Designing a minibinder against a CENP-V/GFA domain protein

The target is a CENP-V/GFA domain-containing protein from Gammaproteobacteria, and the sequence used here may be a single domain of it.

Target sequence: MVKATCHCGNIVITADMLLESITSCNCSMCYRLGALWAYYTVDQVDIKVKSEATVYLWGSKVRSYHSCTFCGCTTHYTQKRDDGTNRVAINARMAAPEIFKSVNVRFFDGADTFKYVEK

Starting minibinder, 81 residues: LRALRQELERMMRSYGAMHSREARQVMQALRQLMRAQGQQERAAAQERVDSAVRRFMFEYAGDEGDIEQFAARVRRLMAQQ

Co-folded model of the target and the binder:
């Protein structure tokens, strides 16, 4: 089980399982966030927000980026699709550092080629 | 190319994005592939289809594994022509 929080504890996310890999994407948004994405489906996670969180959308506006109103940490994004599939991407930087000692980080070029970077 | 078009339209429809800018770019790249003459022009058009498909999937699918899997399927369909 994976637990991720914003710095002040306003947003708490738990997930059913530890993933084998997480993704570093270099698109303009992900680059600025410095985020590492752990991809889940909505049924695999529990998200608790004690107070309001900020939501930001850009580009095609299919991804909603959630940040803590108080400490400013971006904890996850959600993706709601018309076909009923829903995704939650947890920002792995919101979890304890030791969780990522054994998790592979894959690099994705979201700025240009839309491919994983080999080597 | 008829099977490829049907597969692309089905995929884009499944994400509710048939009328998006990214979907139009996919269809434009496909039309260029259909008009390509000679191996060099066809190869360049196939790369444009691959790039447009990947951009569409990035914008609407969100899972990079899905992008790679679907892009590989599209490349196989292009090779069968």
């Amino acid at each position: 089980m994976v637990k991720a929080t914003c710095h002040c504890g306003n947003i708490v996310i738990t997930a059913d399982m530890l993933l084998e890999s997480i993704t570093s994407c270099n698109c303009s948004m992900c680059y600025r966030l410095g985020a590492l994405w752990a991809y889940y489906t909505v049924d695999q996670v529990d998200i608790k927000v004690k107070s309001e969180a900020t939501v930001y959308l850009w580009g095609s506006k299919v991804r909603s980026y959630h940040s803590c109103t108080f400490c400013g940490c971006t904890t996850h994004y959600t993706q709601k699709r018309d076909d009923g599939t829903n995704r939650v991407a947890i920002n792995a930087r919101m979890a304890a550092p030791e969780i990522f000692k054994s998790v592979n980080v894959r690099f994705f070029d979201g700025a240009d080629t839309f491919k994983y970077v080999e080597k | 190319l008829r099977a490829l078009r049907q597969e692309l339209e089905r995929m884009m429809r499944s994400y509710g994005a048939m009328h998006s800018r990214e979907a139009r770019q996919v269809m434009q790249a496909l039309r260029q592939l259909m008009r390509a003459q000679g191996q060099q022009e066809r190869a360049a058009a196939q790369e444009r289809v691959d790039s447009a498909v990947r951009r569409f999937m990035f914008e609407y699918a969100g899972d990079e594994g899905d992008i790679e899997q679907f892009a590989a399927r599209v490349r196989r369909l292009m090779a069968q022509q």

The site spans strands and loops of the target. It offers the aromatic side chains of Tyr39, Phe108, Phe114 and Tyr116, alongside the positive charges of Arg63, Arg81, Arg87 and Lys115. The binder meets it with helix 3, helix 4 and the loop between them. All structures and binding outcomes described here are computed, not measured. Each variant is built from and compared with the incumbent, the best design so far.

1. R54Y replaces the binder's Arg54 in helix 3, which hydrogen bonds to the backbone of target Phe114 and rests against Phe114 and the similarly charged Lys115. Compared with the incumbent, the variant is predicted to bind far worse. No reliable bound arrangement emerges, so the new contacts are unknown. A rigid tyrosine ring probably cannot reproduce the reach and hydrogen bonding of arginine. Arg54 stays.

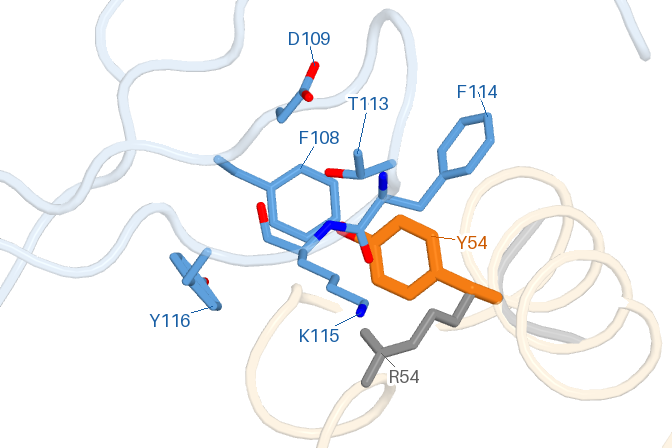
R54Y overlaid on the incumbent's pose, with the old side chain in gray, the new one in orange and target residues, including Phe114 and Lys115, in blue. In every panel, a dashed line is a polar contact in that particular model; the text follows the consensus of the predictions, so the two can differ.

2. G62A adds a methyl group to the binder's loop at Gly62, which only grazes target Arg63, Tyr77, Gln79 and Arg81. The mutation makes predicted binding weaker and is dropped. The variant cannot be placed on the target with confidence. A glycine with little contact can still matter, perhaps because space is tight or because the loop needs a bend that other residues resist.

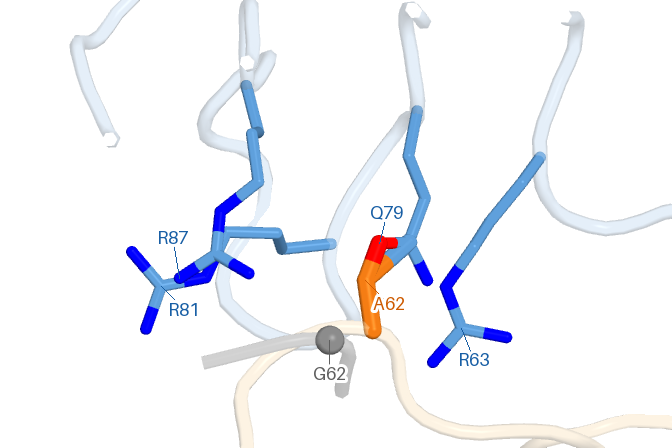
G62A with target Arg63, Gln79, Arg81 and Arg87.

3. R55Q puts a neutral glutamine in helix 3, where the binder's Arg55 lies against target Phe114. Should the binder carry it, affinity is expected to hold about steady. Gln55 still touches Phe114, and the backbone of binder Gly16 gains a hydrogen bond to target Asp82. The charge at position 55 appears dispensable, but without a clear gain the incumbent is unchanged.

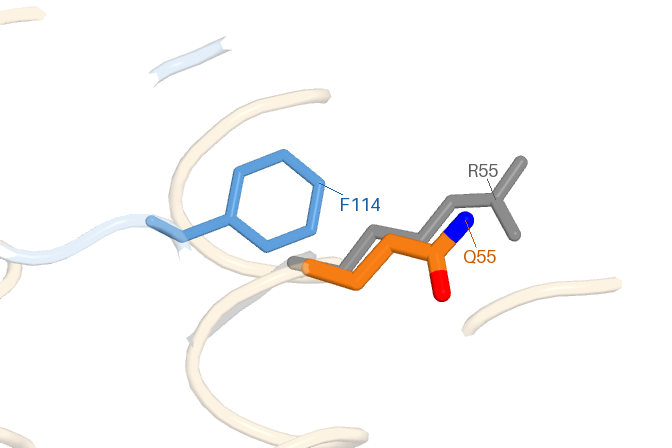
R55Q beside target Phe114.

4. R54E reverses the charge of binder Arg54, which bonds to the backbone of target Phe114 and sits close to the positive Lys115. This variant's computed binding is judged far worse, and Arg54 is kept. The modelled complex is too uncertain to show new contacts. An acid near a lysine looks attractive, but the arginine's hydrogen bond and packing seem to outweigh any repulsion it suffers.

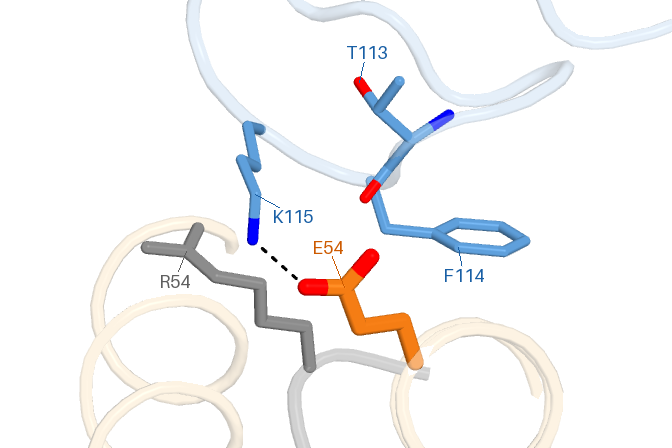
R54E with target Thr113, Phe114 and Lys115.

5. G62L+E68L introduces two leucines. The binder's Gly62 lightly brushes the target around Arg63 and Gln79, while its Glu68, in helix 4, leans on target Tyr116 and hydrogen bonds to that residue's backbone. The pair makes predicted binding much weaker and is discarded. There is no dependable structure to inspect. Crowding in the loop and loss of the hydrogen bond are both plausible, and their effects cannot be separated.

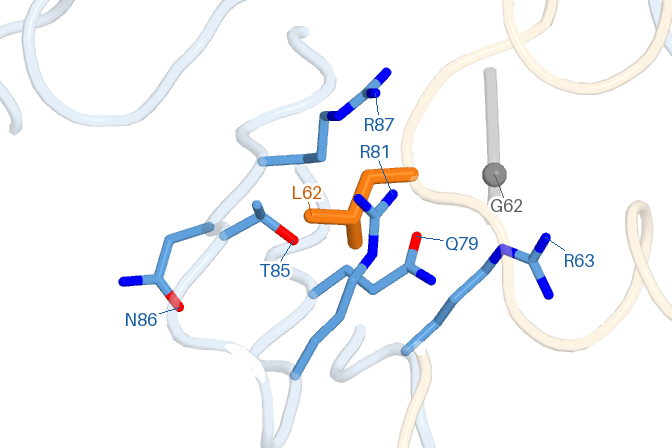
G62L overlaid on the incumbent's pose, near target Arg63, Gln79, Arg81 and Arg87.

6. G62H places a polar ring at binder Gly62, just within reach of target Arg63, Tyr77, Gln79 and Arg81. With this mutation, affinity is expected to fall. The binder's placement is again uncertain. Since small, nonpolar alanine and larger, polar histidine both lose ground, the likely problem is having a side chain here at all. Gly62 remains.

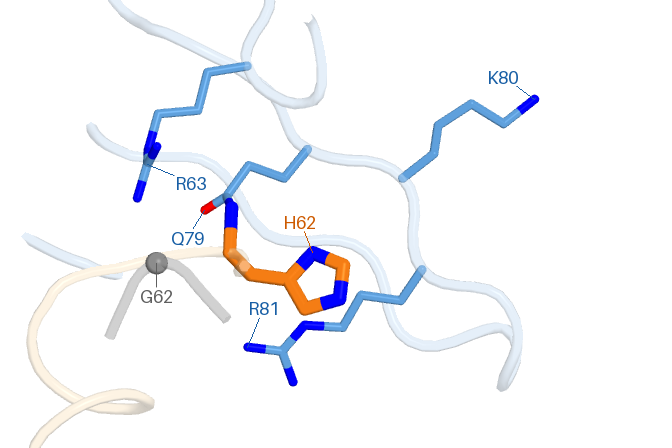
G62H among target Arg63, Gln79, Lys80 and Arg81.

7. D66E lengthens the binder's Asp66, a helix 4 residue that forms a salt bridge with target Arg87. Set against the incumbent, its predicted binding is roughly equivalent. Glu66 pairs with both Arg81 and Arg87, yet the added bridge brings no clear benefit, possibly because a longer side chain costs more to hold still. Asp66 is retained.

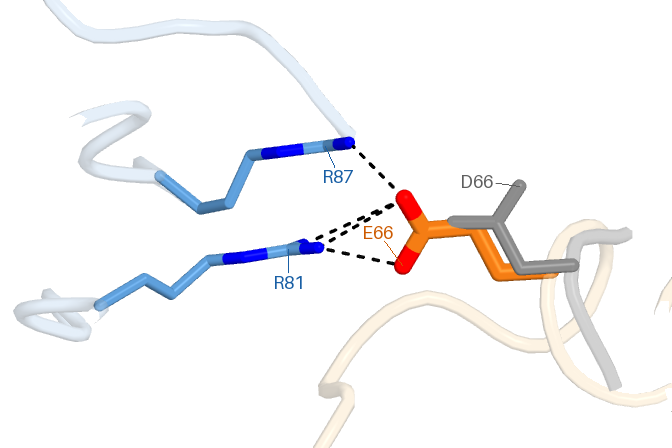
D66E with target Arg81 and Arg87.

8. E68M exchanges binder Glu68, which contacts target Tyr116 and hydrogen bonds to its backbone, for methionine. This makes modelled binding weaker, so Glu68 stays. The new contacts cannot be read with confidence. Methionine has similar reach but lacks the carboxylate, which suggests that packing alone does not replace the polar interaction.

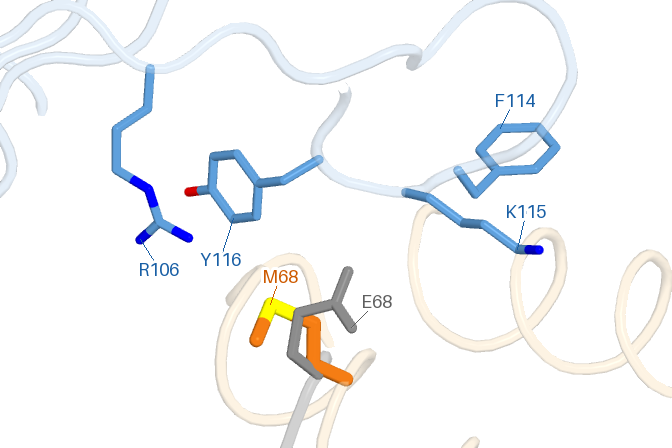
E68M near target Arg106, Phe114, Lys115 and Tyr116.

9. F58L+E68M combines that same change beside target Tyr116 with one in helix 3. There the binder's Phe58 nestles among target Cys25, Cys27, Phe108, Gly110 and Phe114, and its backbone bonds to Arg63. Should the binder carry both, predicted affinity falls sharply, and neither is kept. No trustworthy complex results. The loss exceeds that of E68M alone, so F58L appears to add harm, probably because leucine fills this pocket less fully than an aromatic ring.

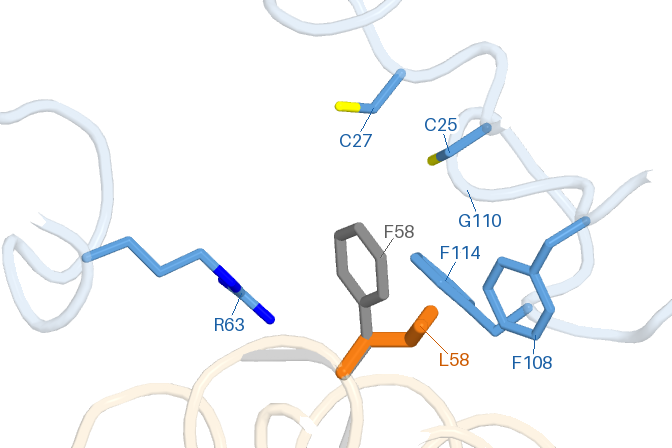
F58L overlaid on the incumbent's pose, with target Cys25, Cys27, Phe108 and Phe114.

10. E64P alters the start of helix 4, where binder Glu64 hydrogen bonds to target Tyr39 and lies against Tyr39, Phe108 and Tyr116. The variant's predicted binding is far better, and it becomes the incumbent. Pro64 gives up the hydrogen bond but touches the same aromatic residues. Its nonpolar ring probably suits them better than a charge does, and proline's restricted backbone often fits well at the beginning of a helix.

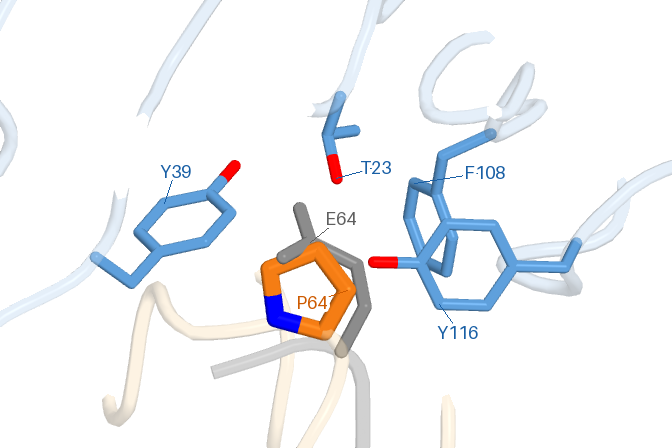
E64P with target Thr23, Tyr39, Phe108 and Tyr116.

11. A61T+D66Y changes the loop and helix 4. In the incumbent, the backbone of binder Ala61 bonds to target Gln79 and Arg81, and binder Asp66 now bridges to both Arg81 and Arg87. The pair weakens predicted binding and is set aside. Thr61 makes only glancing contact, while Tyr66 trades the salt bridges for contact with Arg81 and Asp82, including a hydrogen bond to the latter. Binder Tyr15 also engages target Asp82. These gains apparently do not cover the losses, though either mutation could be responsible.

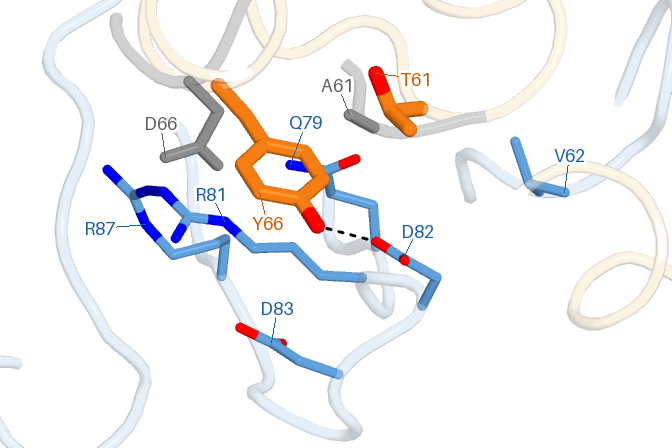
A61T+D66Y with target Val62, Gln79, Arg81, Asp82 and Arg87.

12. A61G removes the methyl group from binder Ala61, whose backbone bonds to target Gln79 and Arg81. With glycine here, affinity is expected to rise greatly, and the mutation joins Pro64 in a new incumbent. Gly61 makes the same hydrogen bonds, so the contacts do not explain the gain. Glycine may let the loop form them with less strain.

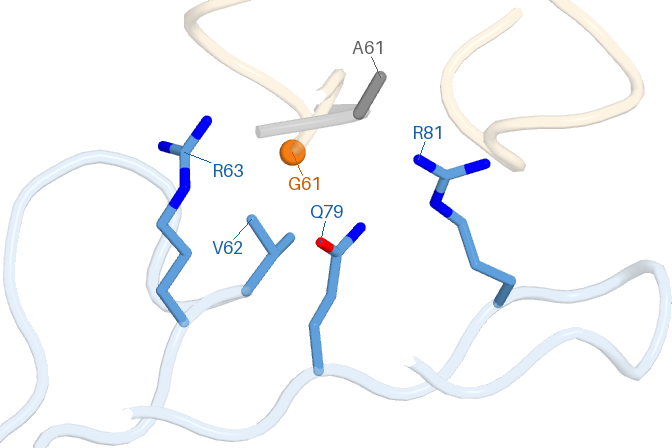
A61G beside target Val62, Arg63, Gln79 and Arg81.

13. Y60H+P64E replaces binder Tyr60, which rests on target Ser60, and returns Pro64, on the target's aromatic patch, to glutamate. Computed binding is judged far worse, and the incumbent stands. His60 scarcely meets the target, and binder Glu59 and Asp63 lose contacts with target Ser60 and Tyr39, respectively. Glu64 regains its hydrogen bond to Tyr39 and adds a salt bridge to Arg87. Variant 10 suggests that losing proline is costly, but the histidine's share is unknown.

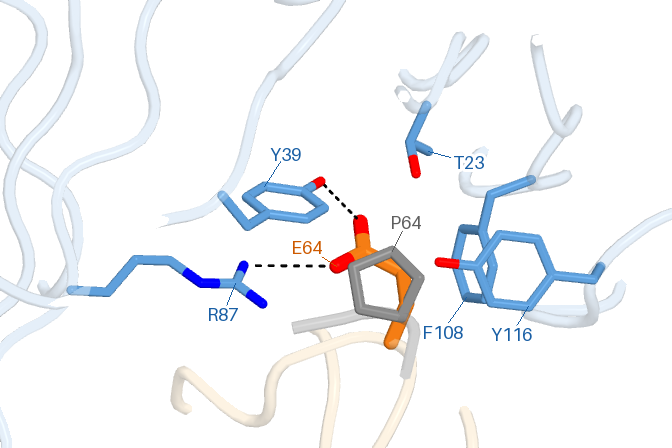
P64E with target Tyr39, Arg87, Phe108 and Tyr116.

14. D66W puts tryptophan in place of binder Asp66, the partner of target Arg81 and Arg87. It makes predicted binding weaker and is not carried forward. Trp66 only skims Arg81, the salt bridges are gone, and binder Gly61 loses its backbone bond to Arg81. These arginines seem to prefer a negative charge to a large ring.

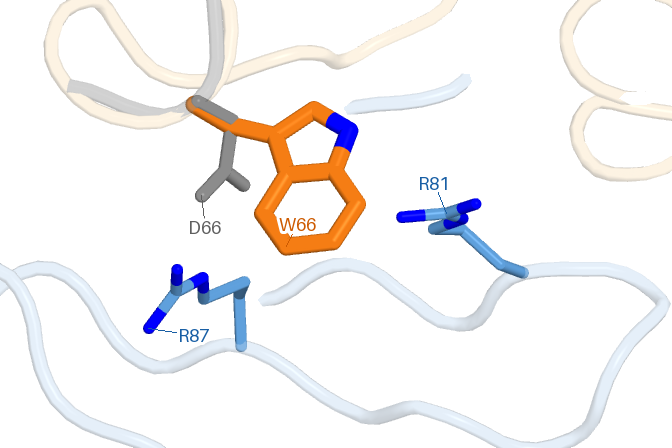
D66W with target Arg81 and Arg87.

15. D63E+D66E lengthens two binder acids. Asp63, in the loop, touches target Tyr39 and pairs with Arg87, while Asp66 pairs with Arg81 and Arg87. Should the binder carry both mutations, its predicted affinity rises, so this variant becomes the incumbent. The salt bridges persist, Glu63 adds packing against Arg87, and the backbone of binder Tyr60 gains a hydrogen bond to target Gln79. D66E alone is neutral in variant 7, which hints at Glu63 or the combination, although that comparison uses a different background.

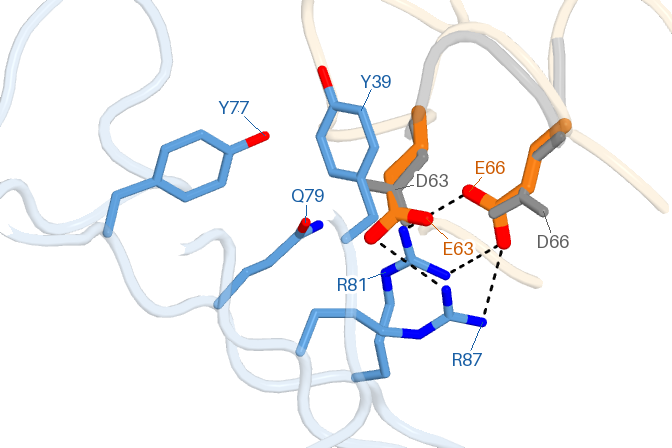
D63E+D66E with target Tyr39, Gln79, Arg81 and Arg87.

16. R54D+E66Y replaces binder Arg54, which lies along target Phe114 and Lys115 and bonds to the Phe114 backbone, and binder Glu66, which bridges to target Arg81 and Arg87. Against the incumbent, predicted binding is far worse, and both mutations are dropped. Asp54 forms a salt bridge with Lys115 but loses the Phe114 contacts, and Tyr66 hardly reaches Arg81. Binder Gly61 and Glu68 lose their hydrogen bonds to Arg81 and Tyr116, though Glu68 picks up target Arg106 and Pro64 meets target Thr23. Earlier variants suggest that both mutations contribute, and that new salt bridges need not repay what they displace.

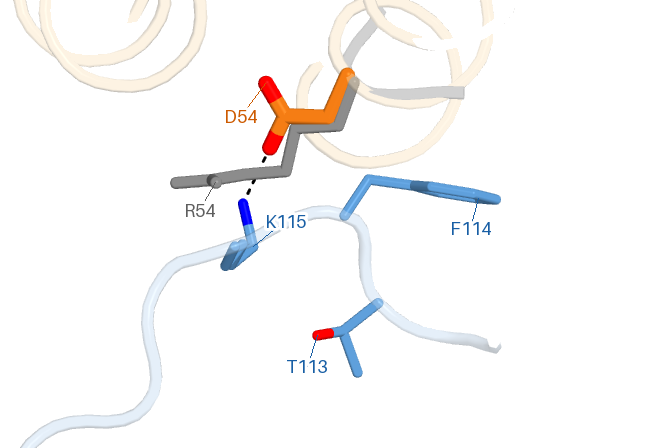
R54D with target Thr113, Phe114 and Lys115.

The best design overall is variant 15, which carries A61G+D63E+E64P+D66E. It is predicted to bind far better than the starting design, and its interface is modelled with confidence.

Final sequence: LRALRQELERMMRSYGAMHSREARQVMQALRQLMRAQGQQERAAAQERVDSAVRRFMFEYGGEPGEIEQFAARVRRLMAQQ

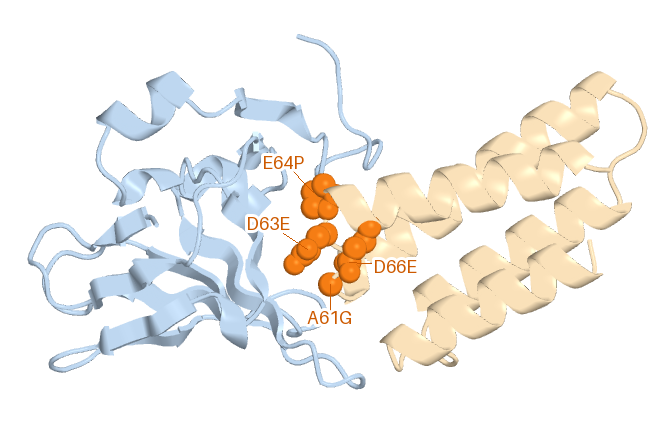
The whole final complex, with the target in pale blue, the binder in pale orange and the side chains that differ from the start as orange spheres.

Against the target's aromatic surface, the predictions favor a binder with phenylalanine at position 58, between target Phe108, Phe114 and the nearby cysteines, and proline at 64, against Tyr39, Phe108 and Tyr116. They also favor arginine at 54 and glutamate at 68, which hydrogen bond to the target backbone at Phe114 and Tyr116. Binder position 55 accepts either arginine or glutamine.

In and around the binder's loop, they favor glycines at 61 and 62, whose backbones bond to target Gln79, Arg81 and Arg63 in the final model, and acids at 63 and 66, best as a pair of glutamates facing the target's arginines. The changes to avoid, on these predictions, are side chains at 61 or 62, aromatic rings at 66, an acid or tyrosine at 54, leucine at 58, glutamate at 64 and a nonpolar residue at 68.